Antibody replacements at the surface of an ArsR-type protein

The antibody Fv covers a mostly helical surface near the C-terminus of an HTH arsR-type domain-containing protein from Spirochaetales, along with neighbouring strands and loops.

Target sequence: MSDLNTFFNLASDETRLRLIILLSQEELCVCQLCGILNLSQPKVSKHLAKLRAAEYVKTKQKGKFIFYSLNIKNTIITNMIKDIFLHLKEYPSLKEDNNRLAIKDTFLTMCTCNTNF

Starting antibody: VH: QVQLVQSGGGVVQPRRSLRLSCAASGFTVGSSAMHWVRQAPGKGLEWVAVISARRDYAYYADSVKGRFTVSRDNSKNTLYLQMNSLRAEDTSVYYCARFRYRVDEESDGLKLDVTWGQGTLVTVSS VL: QPVLTQPPSASGSPGQRVTISCSGSSSNAMKSYVNWYQQLPGTAPKLLIYSNDQRPSGVPDRFSGSKSGTSASLAISGLQSEDEAVYYCAAPDRKLLPAEVFGGGTKLTVL

Predicted complex (target, then binder):
Amino acid sequence: MSDLNTFFNLASDETRLRLIILLSQEELCVCQLCGILNLSQPKVSKHLAKLRAAEYVKTKQKGKFIFYSLNIKNTIITNMIKDIFLHLKEYPSLKEDNNRLAIKDTFLTMCTCNTNF
Amino acid sequence: QVQLVQSGGGVVQPRRSLRLSCAASGFTVGSSAMHWVRQAPGKGLEWVAVISARRDYAYYADSVKGRFTVSRDNSKNTLYLQMNSLRAEDTSVYYCARFRYRVDEESDGLKLDVTWGQGTLVTVSS
Amino acid sequence: QPVLTQPPSASGSPGQRVTISCSGSSSNAMKSYVNWYQQLPGTAPKLLIYSNDQRPSGVPDRFSGSKSGTSASLAISGLQSEDEAVYYCAAPDRKLLPAEVFGGGTKLTVL
Repeated sequence: MSDLNTFFNLASDETRLRLIILLSQEELCVCQLCGILNLSQPKVSKHLAKLRAAEYVKTKQKGKFIFYSLNIKNTIITNMIKDIFLHLKEYPSLKEDNNRLAIKDTFLTMCTCNTNF
Repeated sequence: QVQLVQSGGGVVQPRRSLRLSCAASGFTVGSSAMHWVRQAPGKGLEWVAVISARRDYAYYADSVKGRFTVSRDNSKNTLYLQMNSLRAEDTSVYYCARFRYRVDEESDGLKLDVTWGQGTLVTVSS
Repeated sequence: QPVLTQPPSASGSPGQRVTISCSGSSSNAMKSYVNWYQQLPGTAPKLLIYSNDQRPSGVPDRFSGSKSGTSASLAISGLQSEDEAVYYCAAPDRKLLPAEVFGGGTKLTVL
């Protein structure tokens, strides 16, 4: 029960929901997330820190870059995430994020991706 | 080995159309963003267009927006540039290119893999 | 409106060191990593330096790159006659993603 309440509390924020949907698809660094979401690094980093504190994301260092991936094992939650993904076209912000994910590599060159929280 | 082989250039009158082809080998054309870059005679390089990996989203330079269309055919592993309403200032050598940025765990920086096609001359003259 | 400015020409004698500059007109233009391309006459460009200062396999170590603030630089030491080419700096366009922006090019003459 408490892991469901934690998930719903975290996912109630639009930015954190967008992060969860993106990270369910690919391993991404902060710079890529900022570019895809078109949001400032302080805002994205703040929300990533909340997801990391709940252990919903994990990190891997690759050279100077810190990459994030989803770390959710609850099948009820992962099935909800999959269902949201199947309906992206009904949610313009999520659809646009998915479009920009297709060009994720261009964002690697725009800022430092080695910043920890 | 990644390779890009171009075809389809030539001399064309203004306001007419031409389609350039860029055949890929050593990778699937849909797996990477693919670019067109042009160079007018005696001038520098000018980026023209890109098509994204997998989802076929395209972006264009302002100078060609609305006249040029980038596309690909995965069954032929080929990238296309459809050029409509051609103008004299479109006269250039056209390159297809793959610019692939990635992180390498063994280096402190970004890796960049670059492949250029051999170039195709398009001359727009009356 | 090129975002990246290069001198139109440079020259040096064999064995000398030549430096080619690349500068952005705004600080945002130079926040990205900078790449350098060599273009020999009649050929497609070739990647010479990537990520400011990294050499691809097969590029001699007499070619080096650096970046500081709003400026990037390509240096060629031990200049050779085959280095006569046009050199372009390039970076991603931060406004027109995922576009690449090229400098105007520098024609290097080996005297």

All structures and binding outcomes here are computed, with no laboratory measurement behind them. Numbering is sequential along each chain. Antibody residues are marked heavy or light, and all others belong to the target.

1. Q: How does the starting design respond to heavy S52L and Y57F in CDR-H2, with light P98E in CDR-L3? A: Predicted binding is reduced. Originally, heavy Ser52 touches Ala102, heavy Tyr57 hydrogen-bonds to Asn99, and light Pro98 rests against Ile103. The variant cannot be placed reliably, so its contacts cannot identify the cause.

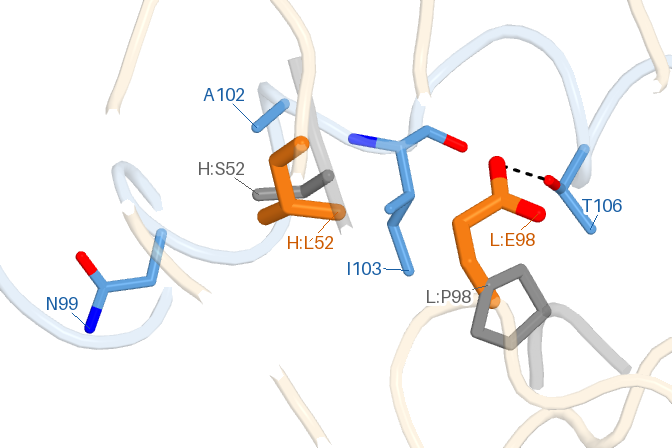
Light P98E and heavy S52L near Asn99, Ala102, Ile103 and Thr106, with old side chains gray, new ones orange and target residues blue. These views use one predicted model apiece and draw its polar contacts as dashes; only those that persist from model to model count as bonds in the text.

2. Q: What does light P98L do alone? A: It is expected to hurt. Proline lies against Ile103, while leucine's position is uncertain. Since both are nonpolar, proline's compact shape or its restraint on the loop may be what matters.

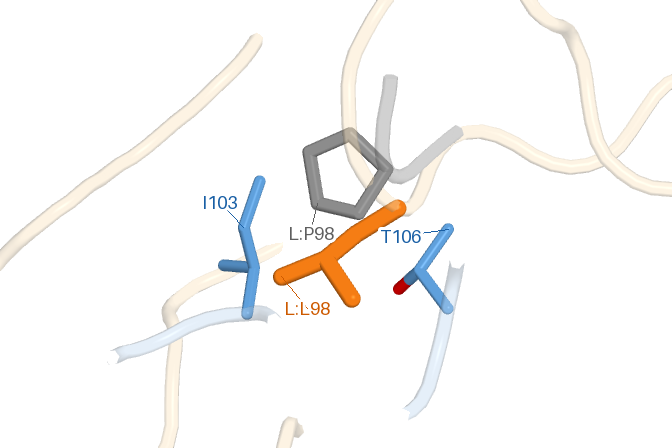
Light P98L beside Ile103 and Thr106.

3. Q: What follows from heavy Y57M, heavy L110E in CDR-H3 and light K31S in CDR-L1? A: The variant is a poorer predicted binder. Heavy Leu110 ordinarily nestles against Phe65, Leu108 and Thr109, while light Lys31 only grazes Met110. A charge in leucine's largely nonpolar surroundings could be costly, but no dependable structure emerges to support this.

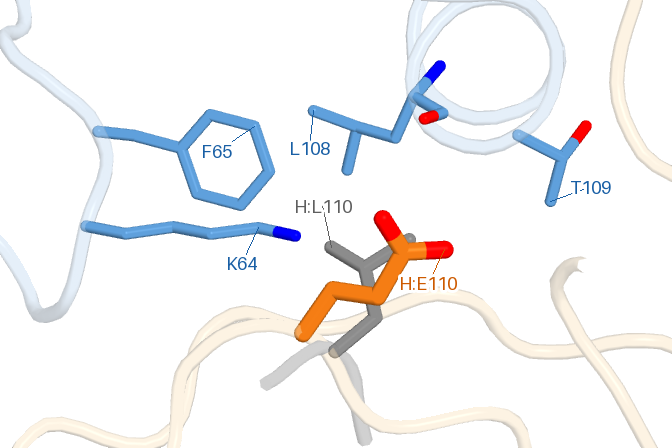
Heavy L110E among Lys64, Phe65, Leu108 and Thr109.

4. Q: How does heavy R55M in CDR-H2 fare? A: It is predicted to weaken binding. The arginine only brushes Gln25, Phe85 and Asn98, and the uncharged replacement yields no trustworthy placement. The contacts leave this result unexplained.

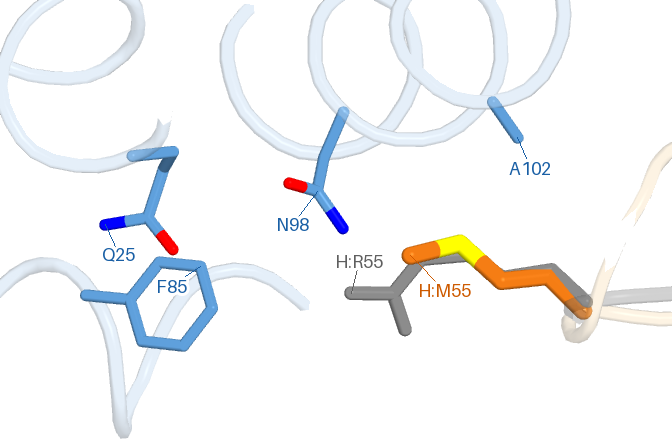
Heavy R55M near Gln25, Phe85, Asn98 and Ala102.

5. Q: What about heavy Y57L with the CDR-H3 replacements Y101F and E105D? A: Together they reduce predicted binding. Heavy Tyr101 starts against Asp105 and Thr109, and heavy Glu105 against Lys62. The variant loses both tyrosine hydroxyls and shortens an acid, but its binding geometry is unresolved.

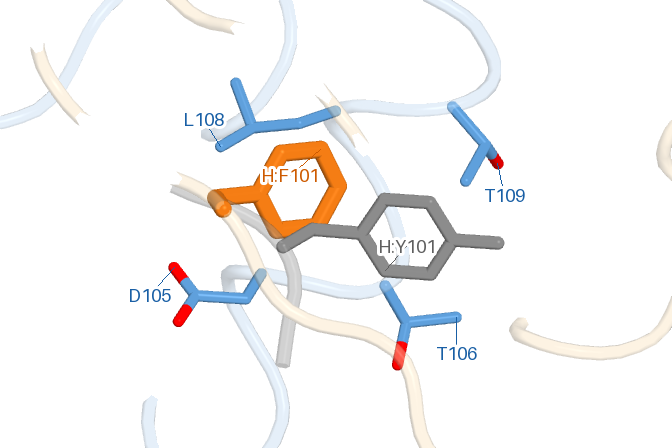
Heavy Y101F with Asp105, Thr106, Leu108 and Thr109.

6. Q: What comes of heavy V103I in CDR-H3, light Y33L in CDR-L1 and light Q54K in CDR-L2? A: Predicted binding is improved, and this variant becomes the running best. Heavy Ile103 keeps valine's contacts with Lys62, Phe65 and Phe67, though not Leu108. Light Leu33 retains the backbone hydrogen bond to Thr109 and now also packs against it. Light residue 54 has no consistent contact before or after. The antibody shifts, and heavy Tyr57 moves its hydrogen bond from Asn99 to Asn98. A closer fit at Thr109 may contribute, but no replacement is isolated.

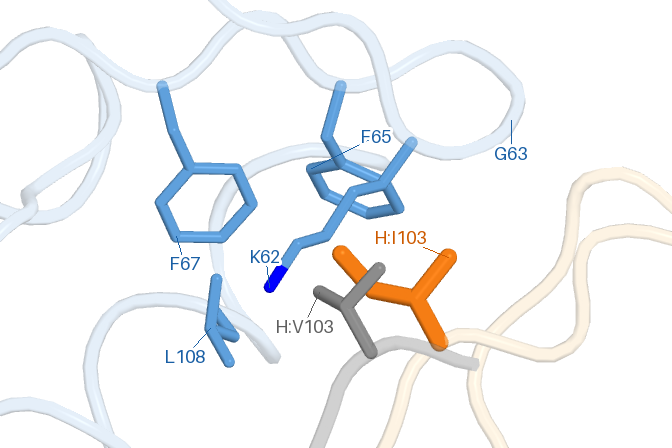
Heavy V103I with Lys62, Gly63, Phe65, Phe67 and Leu108.

7. Q: What does light P92L in CDR-L3 do to the running best? A: It is expected to help and is carried forward. Leucine touches Thr106 and Met110, as proline does, and may fill that space better. Elsewhere, heavy Tyr57 regains its bond to Asn99 and heavy Tyr59 meets Ile103, while heavy Arg55 loses its bond to the Gln25 backbone.

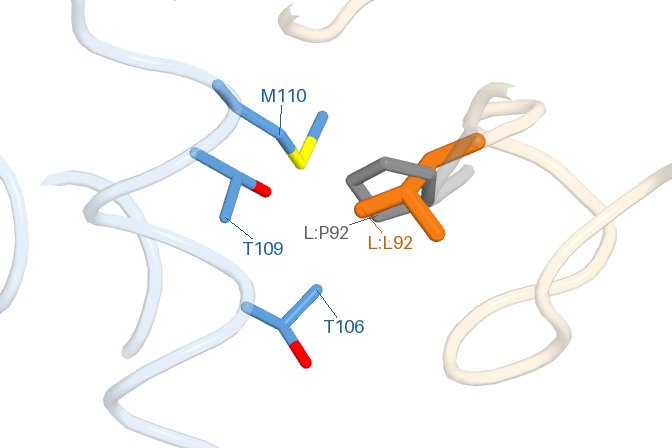
Light P92L beside Thr106, Thr109 and Met110.

8. Q: How do heavy Y57F and Y59R in CDR-H2 combine with light L92M? A: The result is expected to be a weaker binder. Lacking a hydroxyl, heavy Phe57 makes no bond to Asn99 and instead meets Ile103, which heavy Arg59 leaves. Light Met92 keeps Thr106 but loses Met110. Light Arg94 also approaches Arg100, suggesting charge repulsion.

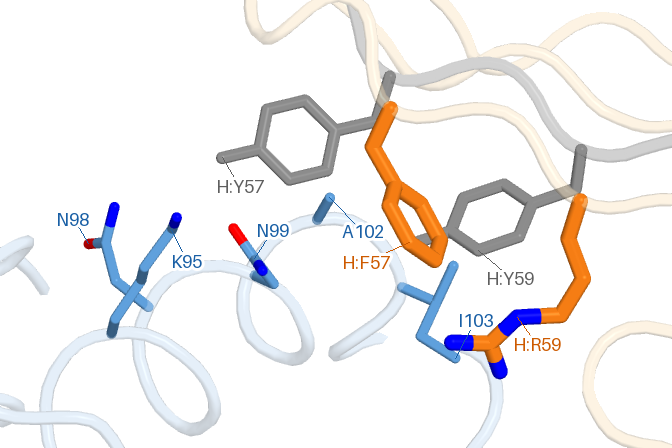
Heavy Y57F and Y59R near Lys95, Asn98, Asn99, Ala102 and Ile103.

9. Q: What happens with heavy R54S and R55L in CDR-H2, plus light L92F? A: Predicted binding is reduced. In the running best, heavy Arg54 forms a salt bridge with Glu26 and heavy Arg55 hydrogen-bonds to Gln25 and Asn98. Neither replacement keeps a steady contact. Light Phe92 additionally reaches Ile103 and Phe107 in a shifted complex, but its own effect cannot be separated from the polar losses.

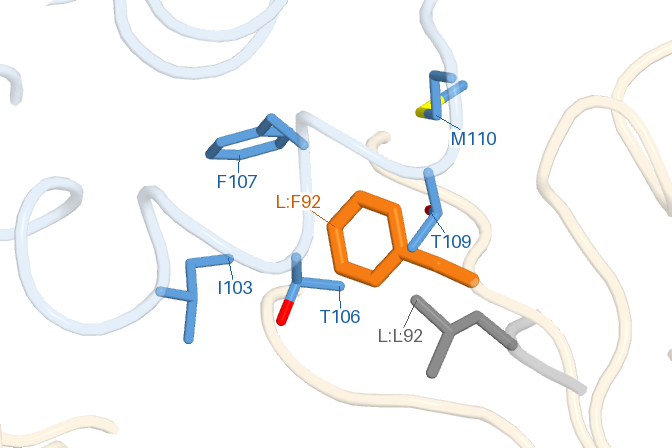
Light L92F among Ile103, Thr106, Phe107, Thr109 and Met110.

10. Q: What is the effect of heavy Y101S alone? A: It makes a poorer predicted binder. Tyrosine presses against Thr109, whereas serine scarcely reaches Asp105, Leu108 or Thr109, and the antibody moves. The large ring probably helps seat CDR-H3 on the helix.

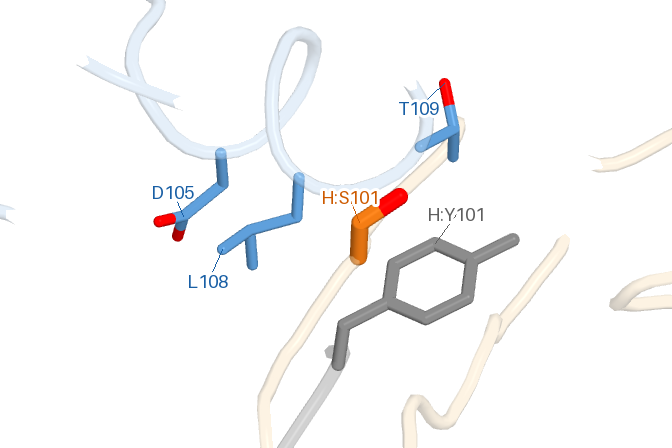
Heavy Y101S beside Asp105, Leu108 and Thr109.

11. Q: Where do heavy Y57T, heavy D108S in CDR-H3 and light P98G lead? A: They are predicted to weaken binding. In the altered pose, heavy Thr57 touches Asn99 without tyrosine's hydrogen bond. Heavy Ser108 stays against Lys64 but cannot form aspartate's salt bridge, and light Gly98 hardly meets Ile103. Any of these smaller residues could contribute.

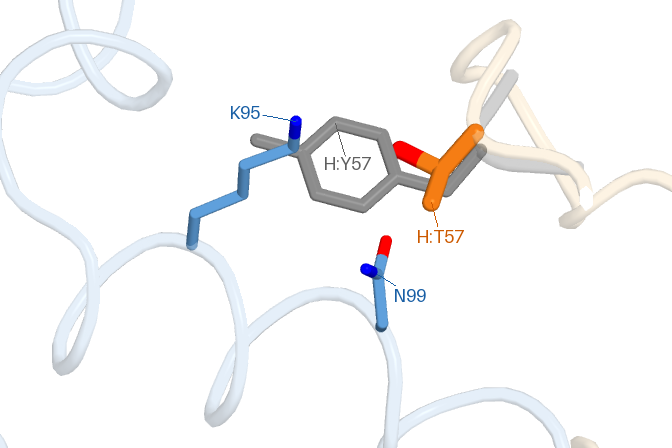
Heavy Y57T near Lys95 and Asn99, with the old binder overlaid on the new pose.

12. Q: How does CDR-H3 respond to heavy Y101A, E105Q and D108N? A: The combination is expected to hurt. As the complex rearranges, heavy Ala101 only skims Thr109, and heavy Gln105 loses glutamate's contacts with Lys62 and Gly63. Heavy Asn108 touches Gly63, with the Lys64 salt bridge gone. The result agrees with heavy Y101S, although removing negative charge near the lysines may also matter.

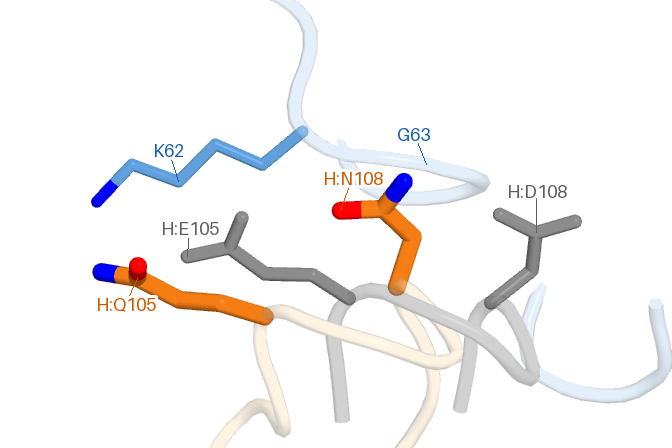
Heavy D108N and E105Q near Lys62 and Gly63, with the old binder overlaid on the new pose.

13. Q: What results from heavy A33V in CDR-H1, R54K in CDR-H2 and G109D in CDR-H3? A: This variant is a better predicted binder and becomes the running best. Heavy Val33 reaches Ile103, a nonpolar contact that alanine lacks. Heavy Lys54 gives up the Glu26 salt bridge, and heavy Asp109 makes no steady contact, where glycine grazes Phe65. The antibody repositions: heavy Tyr59 hydrogen-bonds to the Arg100 backbone and heavy Tyr101 meets Asp105, while heavy Arg55 and heavy Tyr57 lose their bonds to Asn98 and Asn99, respectively. Better helix packing may outweigh these losses, but the credit belongs to the group.

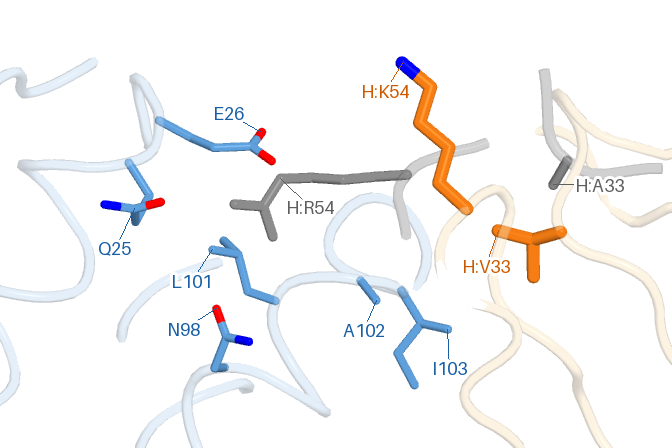
Heavy R54K and A33V with Gln25, Glu26, Asn98, Leu101, Ala102 and Ile103.

14. Q: What about heavy Y57K and D108E, with light L97F in CDR-L3? A: Predicted binding is reduced, so the running best stands. Heavy Lys57 still touches Asn99 but lacks tyrosine's current hydrogen bond to Lys95. Heavy Glu108 adds contact with Lys62 and a bond to the Gly63 backbone. Light Phe97 keeps Phe107 while exchanging Met110 for Arg100, and heavy Leu110 parts from Thr109. The gains apparently fail to offset the losses.

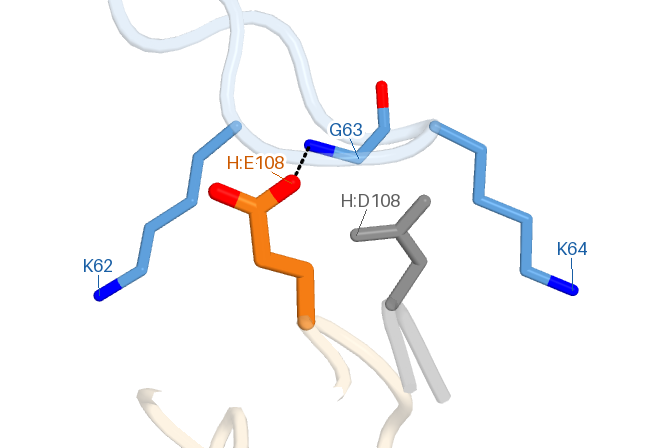
Heavy D108E beside Lys62, Gly63 and Lys64.

The overall best is variant 13, carrying heavy A33V, R54K, V103I and G109D with light Y33L, Q54K and P92L. It is a far better predicted binder than the start, and its interface is modelled with moderate confidence.

Final antibody: VH: QVQLVQSGGGVVQPRRSLRLSCAASGFTVGSSVMHWVRQAPGKGLEWVAVISAKRDYAYYADSVKGRFTVSRDNSKNTLYLQMNSLRAEDTSVYYCARFRYRIDEESDDLKLDVTWGQGTLVTVSS VL: QPVLTQPPSASGSPGQRVTISCSGSSSNAMKSLVNWYQQLPGTAPKLLIYSNDKRPSGVPDRFSGSKSGTSASLAISGLQSEDEAVYYCAALDRKLLPAEVFGGGTKLTVL

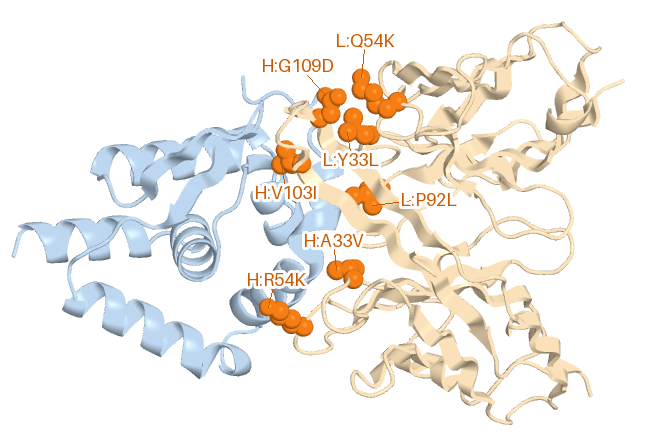
The final complex, with the target pale blue, the antibody pale orange and side chains that differ from the start as orange spheres.

The predictions favor aliphatic side chains along the target's helix: heavy Val33 against Ile103, light Leu92 against Thr106 and Met110, light Leu97 against Phe107 and Met110, and heavy Leu110 against Leu108 and Thr109. Light Leu33 adds packing and a backbone bond at Thr109, while heavy Ile103 covers Phe65 and Phe67. Among the retained replacements, only light P92L has a predicted benefit shown on its own.

They also favor tyrosines, which offer both a broad ring and a hydroxyl: heavy Tyr57 and Tyr59 around the target's Asn99, and heavy Tyr101 across Asp105, Thr106 and Thr109. The clearest replacements to avoid are light P98L, heavy R55M and heavy Y101S, each expected to hurt alone. Replacing heavy Tyr57 or heavy Asp108, or putting a charge at heavy position 110, also looks unfavorable, though that evidence comes only from combinations.